Interviewer: The target is the copper chaperone CopZ from an unclassified Sarcina: MYKVLLKIDGMSCSMCEAHMNDTIRSRYSVNKLKSSFKKGTTEFLVQEAPSEEDLRALIDPTGYRLISCSVEKEGNEEKPRASLFGFLKR

The starting binder is a nanobody, numbered sequentially: EVQLVESGGGLVQAGGSLGLSCSASGLTVSRREMGWYRQAPGKQREFVARILSSGIINYADTVKGRFTISRDNAKNTVYLQMNSLKPEDTAVYYCSSFRIGSGYYWGQGTLVTVSS

Predicted structure:
């Protein structure tokens, strides 16, 4: 899973948040989608990292402006092995 | 003043088709984002389809391939053609327009009932 954080100019109220969320859902299958007009951000989880070019093509026609895009890989499961390793060897 | 007036709702059997219309006044549909939302009993209003002023079209996943939004700029009217209807499509359908700074404008809604 990738965590995407977008900085967005032009969201001015809660209706803009809902509108941006609908925009994202129309193109991507996402989890934990949240837009905040107060922070000027949109964030979500997606299985494949979106390109900034694709995000601009989706967002700019709406009248908002994509300022920046940050994509981080997330959701790798790392289980503690301390008990197993402690058992096997000291 | 903006007015959006929906028509075309009614009762249809599952698998059937129904066309909705939205006549707009006080705005020009070719210069605005226009769309359709729906609200089923006990649920939140949800996005169905939109057409941007640019002509770019977006659909909710649940209706892709079954519903088609279009507009007739000369008649200042937006349409939603609904095919392969399912009981889950039963809802009040609202025409919408969105503008940054002003928010949403809504029609009064038209009821679509899909019987099994």
């Amino acid at each position: 899973m990738y965590k995407v954080l977008l900085k967005i100019d032009g969201m001015s109220c809660s209706m803009c948040e809902a509108h941006m969320n609908d925009t994202i859902r129309s193109r991507y299958s996402v989890n934990k989608l949240k837009s905040s007009f107060k922070k000027g951000t949109t964030e979500f989880l997606v299985q494949e990292a979106p390109s900034e070019e694709d995000l601009r093509a989706l967002i700019d026609p709406t009248g908002y402006r994509l300022i920046s895009c940050s994509v981080e890989k997330e959701g790798n499961e790392e289980k503690p092995r301390a008990s197993l390793f402690g058992f096997l060897k000291r | 003043e903006v007015q959006l007036v929906e028509s075309g709702g009614g009762l249809v059997q599952a698998g059937g088709s129904l066309g909705l219309s939205c006549s707009a006044s006080g705005l020009t549909v070719s210069r605005r984002e226009m769309g359709w939302y729906r609200q089923a009993p006990g649920k939140q209003r949800e996005f169905v389809a939109r057409i941007l002023s640019s002509g770019i079209i977006n659909y909710a996943d649940t209706v892709k391939g079954r519903f088609t939004i279009s507009r007739d700029n000369a008649k200042n009217t937006v349409y939603l053609q609904m095919n392969s209807l399912k009981p889950e499509d039963t809802a009040v359908y609202y025409c919408s327009s969105f503008r940054i700074g002003s928010g949403y404008y809504w029609g009064q809604g038209t009821l679509v009932t899909v019987s099994s």

How does it sit?

Designer: Every structure and binding effect here is a computational prediction, not a measurement. The nanobody's E33, Y37, F47, R50, F98 and Y104 lie along the target helix bearing M15, H19 and D22. Its L52 and I56 meet target P61, and its I100 rests on the target loop at G63 and Y64.

Interviewer: The first step is V29A/L52S. V29 has no steady contact, and L52 leans on target P61. Is the variant worse at binding than the start?

Designer: Yes, it is predicted to be worse, with no reliable pose. Serine probably covers the proline poorly, though V29A may contribute. The start remains the incumbent.

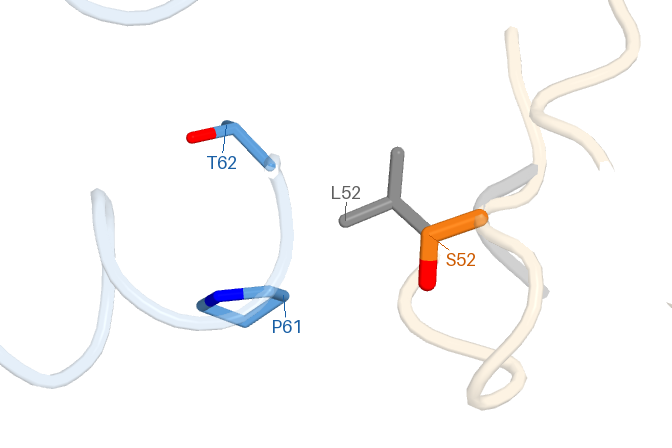
L52S near target P61 and T62, with the old side chain gray, the new one orange and target residues blue. Each close-up shows one of several predicted models, with close polar atoms joined by dashes; the discussion ignores those that don't recur across predictions.

Interviewer: What's the verdict on L52Y/N58G? L52 meets target P61, while N58 grazes target S26.

Designer: Favorable: stronger predicted binding, and a new incumbent. Y52 covers target T62 as well as P61, and G58 still grazes S26. Binder R50 shifts its packing from target T23 to D22, and binder D61 hydrogen-bonds to target S29. A broad ring plausibly suits the proline, but either replacement could be responsible.

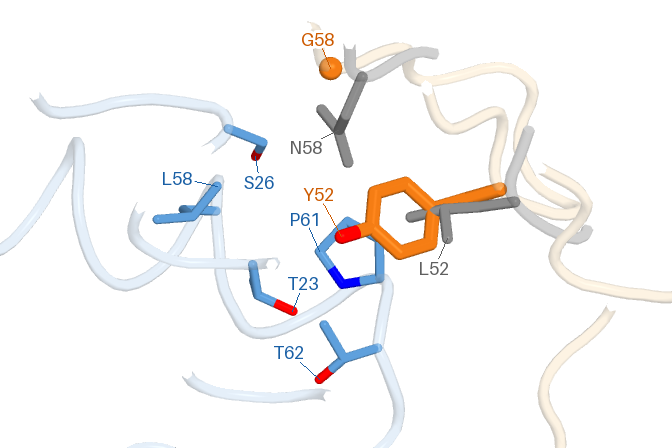
L52Y/N58G with target T23, S26, L58, P61 and T62.

Interviewer: In CDR3, G103 brushes target M15 and Y104 lies against target H19. Claim: G103L/Y104F binds better than the incumbent. Agree?

Designer: Disagree; predicted binding is far worse, and no convincing pose emerges. Leucine may crowd the loop, or the tyrosine hydroxyl may be missed.

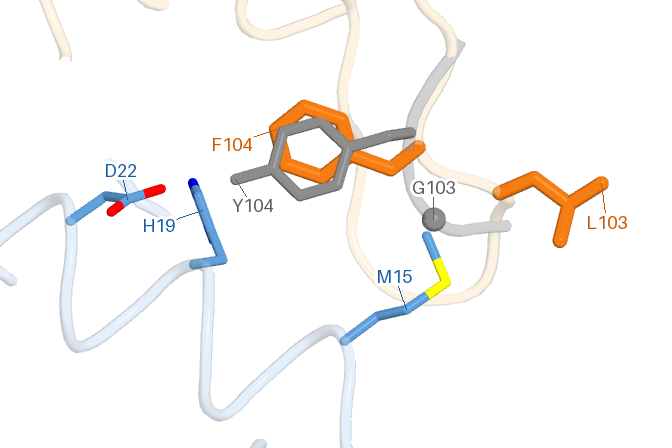
G103L/Y104F beside target M15, H19 and D22.

Interviewer: R31, in CDR1, has no lasting target contact. Does binding go down after R31T?

Designer: No, it stays about level in the prediction. T31 is equally uninvolved, which probably explains the tolerance. Binder Y104 picks up target M15 and binder R50 leaves target D22. The incumbent keeps R31.

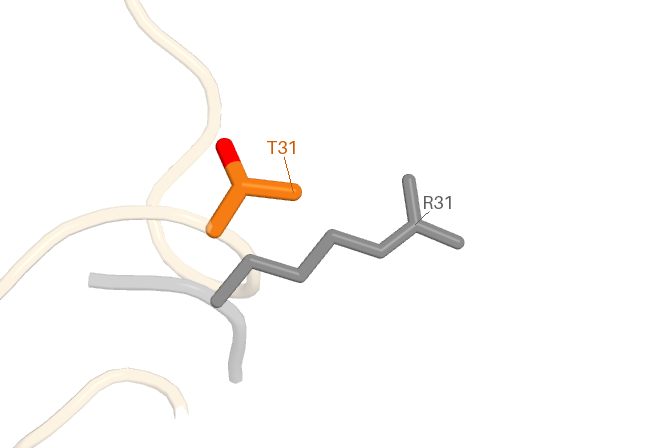
R31T, with no target residue close enough to draw.

Interviewer: Does Y104M, replacing the ring against target H19, leave binding unchanged?

Designer: No, predicted binding falls sharply, with no dependable pose. Flexible methionine has neither a flat face for the histidine nor a hydroxyl, and either loss could matter.

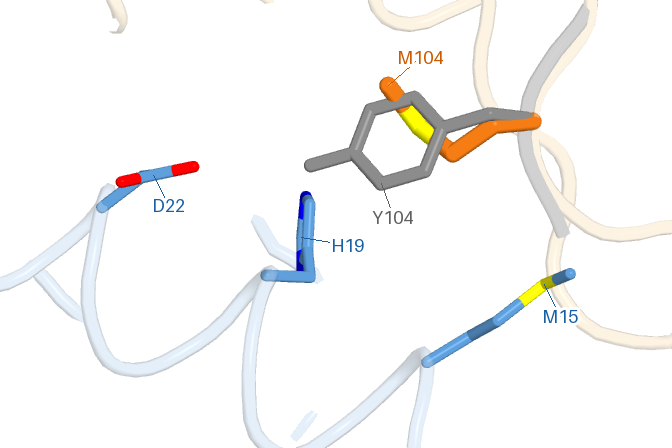
Y104M laid onto the earlier pose, near target M15, H19 and D22.

Interviewer: M34 has no steady target contact, and Y59 skims target R25 and S26. Weaker or stronger with M34N/Y59L?

Designer: Stronger, as modelled, so this becomes the incumbent. Neither new residue holds a contact, but the interface rearranges. Target D22 gives up binder Y37, F47 and R50 for a salt bridge with R45 and a hydrogen bond with Y104. Binder R50 now hydrogen-bonds to target S26. The benefit looks indirect and can't be assigned to one replacement.

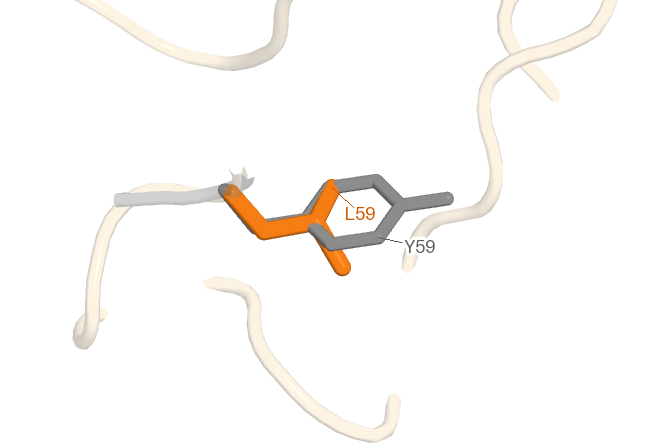
Y59L, with the old binder laid onto the new pose and no target residue close enough to draw.

Interviewer: Take R50L/I100G. Besides R50's bond to target S26, there is I100's packing on target G63 and Y64. Is this worse than the incumbent?

Designer: Yes, far worse by prediction, and its placement is uncertain. Leucine can't make that hydrogen bond and glycine has no side chain to pack, so either could be costly.

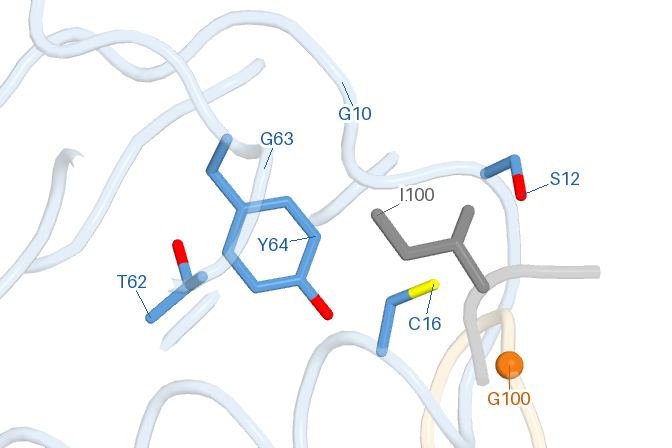
I100G laid onto the earlier pose, near target C16, G63 and Y64.

Interviewer: G58 now makes no steady contact. What's the verdict on G58D?

Designer: Favorable: predicted binding strengthens, and D58 joins the incumbent. It has no steady contact either, while binder F98 gains target Y64 and binder I56 loses target P61. Replacing glycine might steady the end of CDR2, but the contacts don't explain the gain.

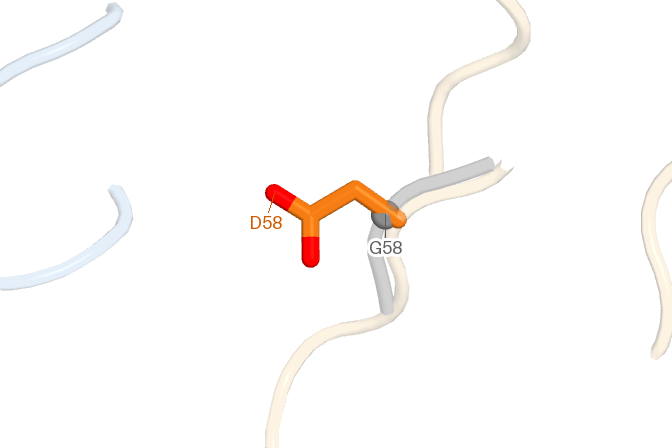
G58D, with no target residue near enough to show.

Interviewer: Y52 covers target P61 and T62. Claim: Y52M is a better binder. Agree?

Designer: Disagree; it is expected to bind worse. Methionine reaches the same residues, so contact alone seems insufficient. A rigid ring probably fits this surface better than a flexible chain.

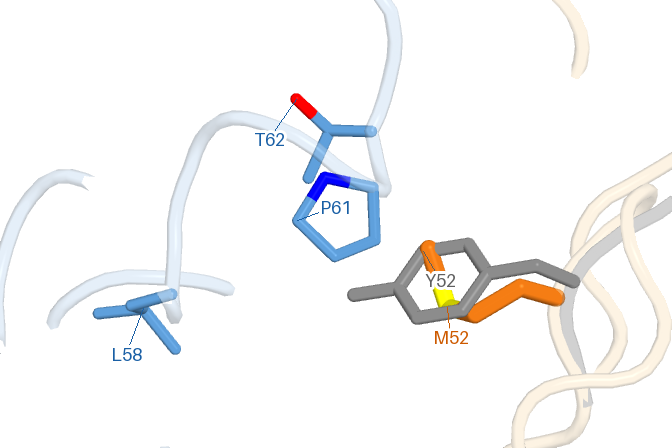
Y52M beside target L58, P61 and T62.

Interviewer: F98 sits against target C16, H19 and Y64. Y104 now spans target M15, A18, H19 and D22, hydrogen-bonding to the last. Does binding drop with F98Y/Y104R?

Designer: Yes, steeply in the prediction, leaving no trustworthy pose. Arginine might seem a match for the aspartate, but it sacrifices the ring along the helix. The added hydroxyl at 98 may also fit badly.

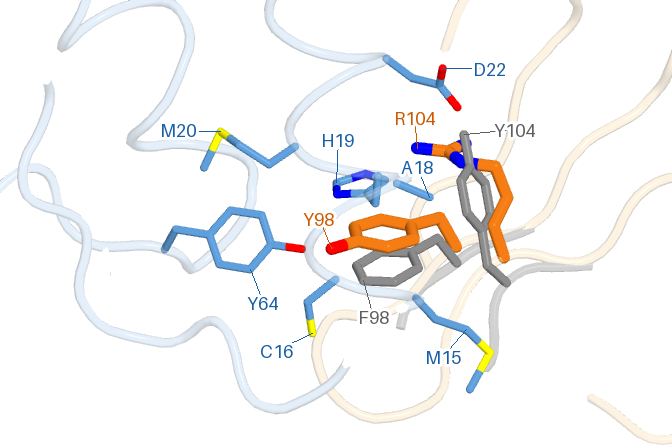
F98Y/Y104R laid onto the earlier pose, among target M15, C16, H19, D22 and Y64.

Interviewer: I100 rests on target G63 and Y64. Does I100V leave binding unchanged?

Designer: Yes, essentially, as computed. Valine keeps target Y64 and trades G63 for C16, so a smaller branched hydrophobe apparently serves as well. The incumbent retains I100.

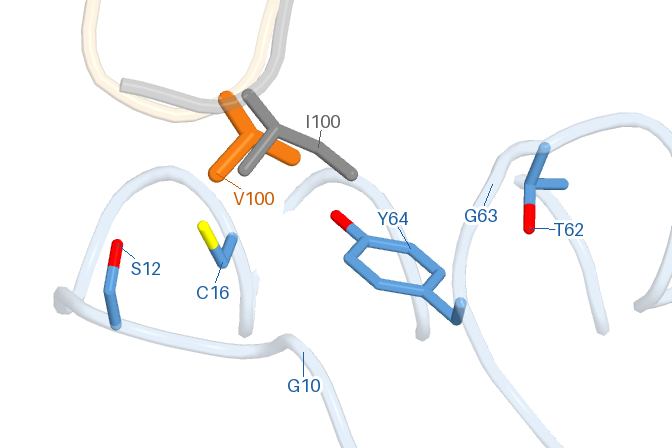
I100V near target C16, G63 and Y64.

Interviewer: E33 packs and hydrogen-bonds with target H19, and G103 grazes target M15. Weaker or stronger with E33S/G103Y?

Designer: Much weaker, by prediction, without a credible pose. Serine is probably too short to reach the histidine, and tyrosine may overfill the glycine's place. Their effects can't be separated.

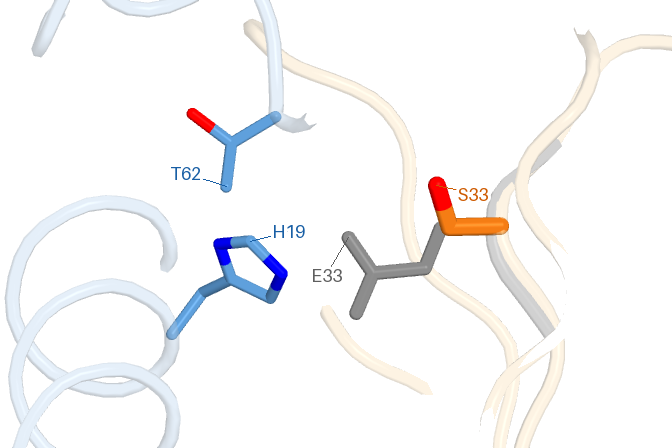
E33S laid onto the earlier pose, with target H19 and T62.

Interviewer: Next is Y52F/S54G. Y52 lies on target P61 and T62, and S54 has no regular contact. Is it worse than the incumbent?

Designer: Yes, predicted binding is weaker, although F52 keeps the same partners and G54 stays uninvolved. The hydroxyl may help, or glycine may loosen CDR2; the contacts don't say which.

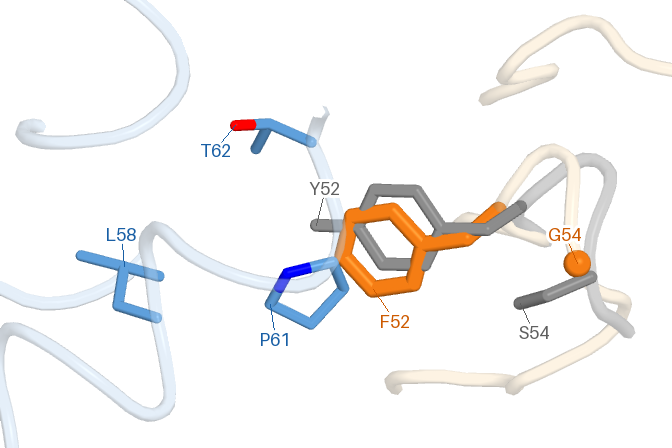
Y52F/S54G near target L58, P61 and T62.

Interviewer: Y52L/F98V replaces the ring on target P61 and T62 and the ring on target C16, H19 and Y64. Your verdict?

Designer: Very unfavorable: much weaker predicted binding and no settled pose. Both side chains stay hydrophobic but shrink, probably leaving gaps. Leucine was workable at 52 in the start, which casts suspicion on valine without isolating it.

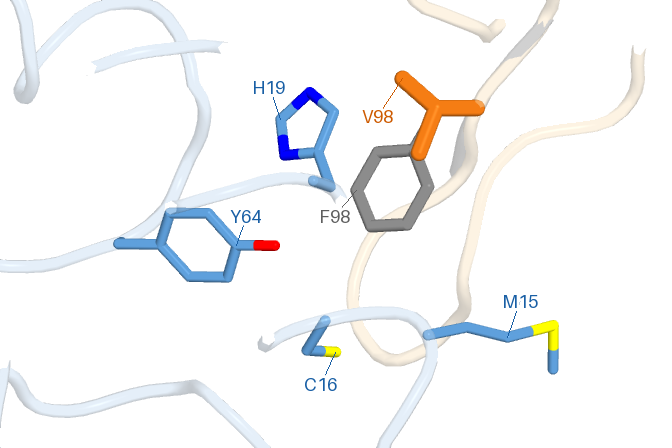
F98V laid onto the earlier pose, near target M15, C16, H19 and Y64.

Interviewer: Y52 covers target P61 and T62, and Y104 lines the target helix, bonding to D22. Claim: Y52A/Y104F binds better. Agree?

Designer: Disagree; it is modelled as far worse, with no reliable placement. Alanine offers little packing surface and phenylalanine can't hydrogen-bond to the aspartate. Y104F again has company, so the hydroxyl's own worth stays uncertain.

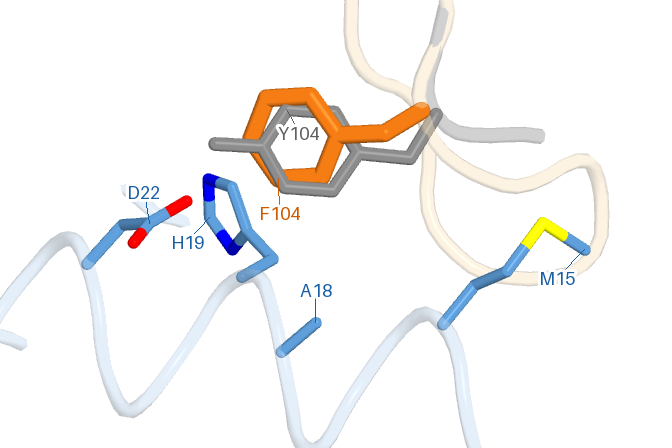
Y104F laid onto the earlier pose, along target M15, A18, H19 and D22.

Interviewer: Does binding go down with E33F alone, replacing the glutamate bonded to target H19?

Designer: Yes, the predicted drop is large, and no clear pose remains. Phenylalanine adds bulk and removes the carboxylate, suggesting that the histidine wants a polar partner on this side.

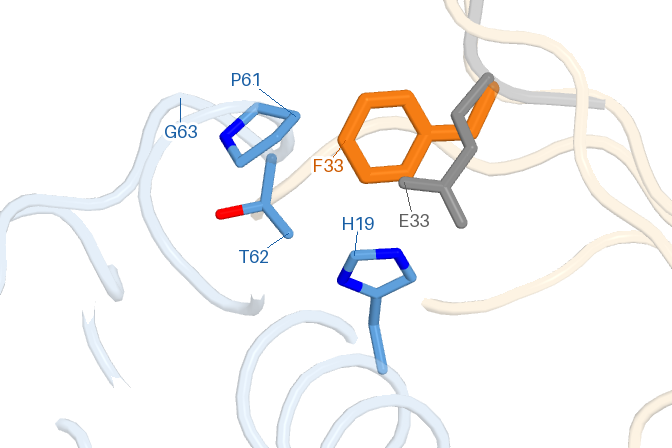
E33F laid onto the earlier pose, near target H19, P61, T62 and G63.

Interviewer: Does Y52E, at the contact with target P61 and T62, leave binding unchanged?

Designer: No, predicted binding falls a long way, with no firm pose. Pressing a charge against a proline probably costs hydration and returns little packing.

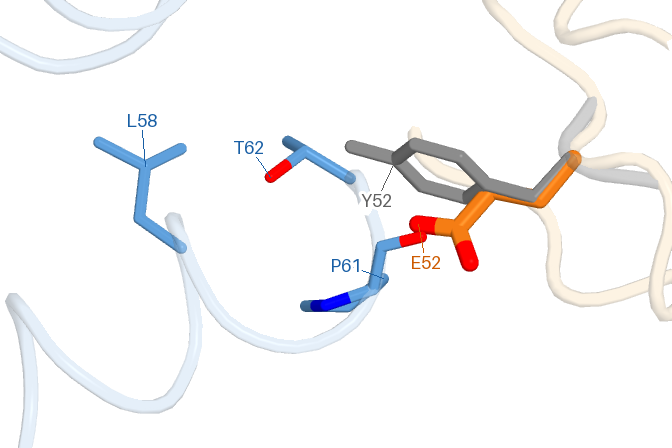
Y52E laid onto the earlier pose, beside target L58, P61 and T62.

Interviewer: R50 hydrogen-bonds to target S26, and G103 brushes target M15. Weaker or stronger with R50K/G103S?

Designer: Weaker, as predicted. K50 only skims target T23 and S26, and S103 has no steady contact. Binder I56 regains target P61, while binder F98 loses target Y64. Arginine's reach and bonding geometry may matter beyond its charge, though G103S could share the blame.

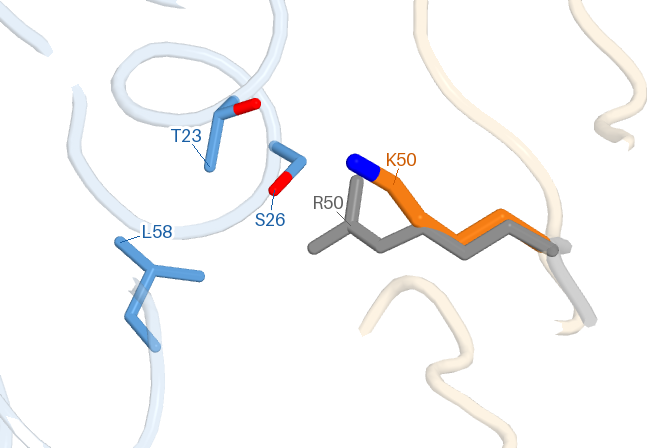
R50K near target T23, S26 and L58.

Interviewer: Which design comes out best overall?

Designer: The incumbent carrying M34N/L52Y/N58D/Y59L, predicted to bind far better than the start, with a confidently modelled interface.

Its sequence is: EVQLVESGGGLVQAGGSLGLSCSASGLTVSRRENGWYRQAPGKQREFVARIYSSGIIDLADTVKGRFTISRDNAKNTVYLQMNSLKPEDTAVYYCSSFRIGSGYYWGQGTLVTVSS

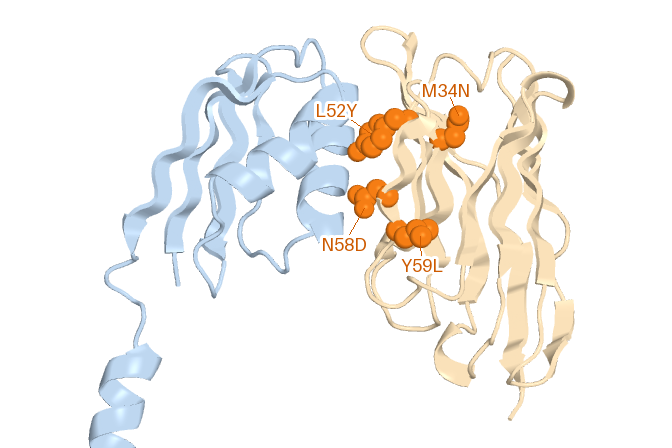
The final complex, target pale blue and binder pale orange, with side chains that differ from the start as orange spheres.

Interviewer: What does this target want from a binder?

Designer: The predictions favor surrounding target H19 with a hydrogen-bonding glutamate at binder position 33 and aromatic rings at 98 and 104. F98 also reaches target C16 and Y64, while Y104 lies along the helix and bonds to D22. Target P61 and T62 are best served by tyrosine at 52, and the loop at Y64 by isoleucine or valine at 100. Target S26 takes a hydrogen bond from binder R50 and packing from F47.

Away from direct contact, the predictions favor aspartate at binder position 58 and the M34N/Y59L pair. They argue against phenylalanine at 33, methionine at 104, and methionine or glutamate at 52. Shrinking 52, 98 or 100 substantially, replacing R50 or enlarging G103 also looks risky, although that evidence comes only from paired replacements.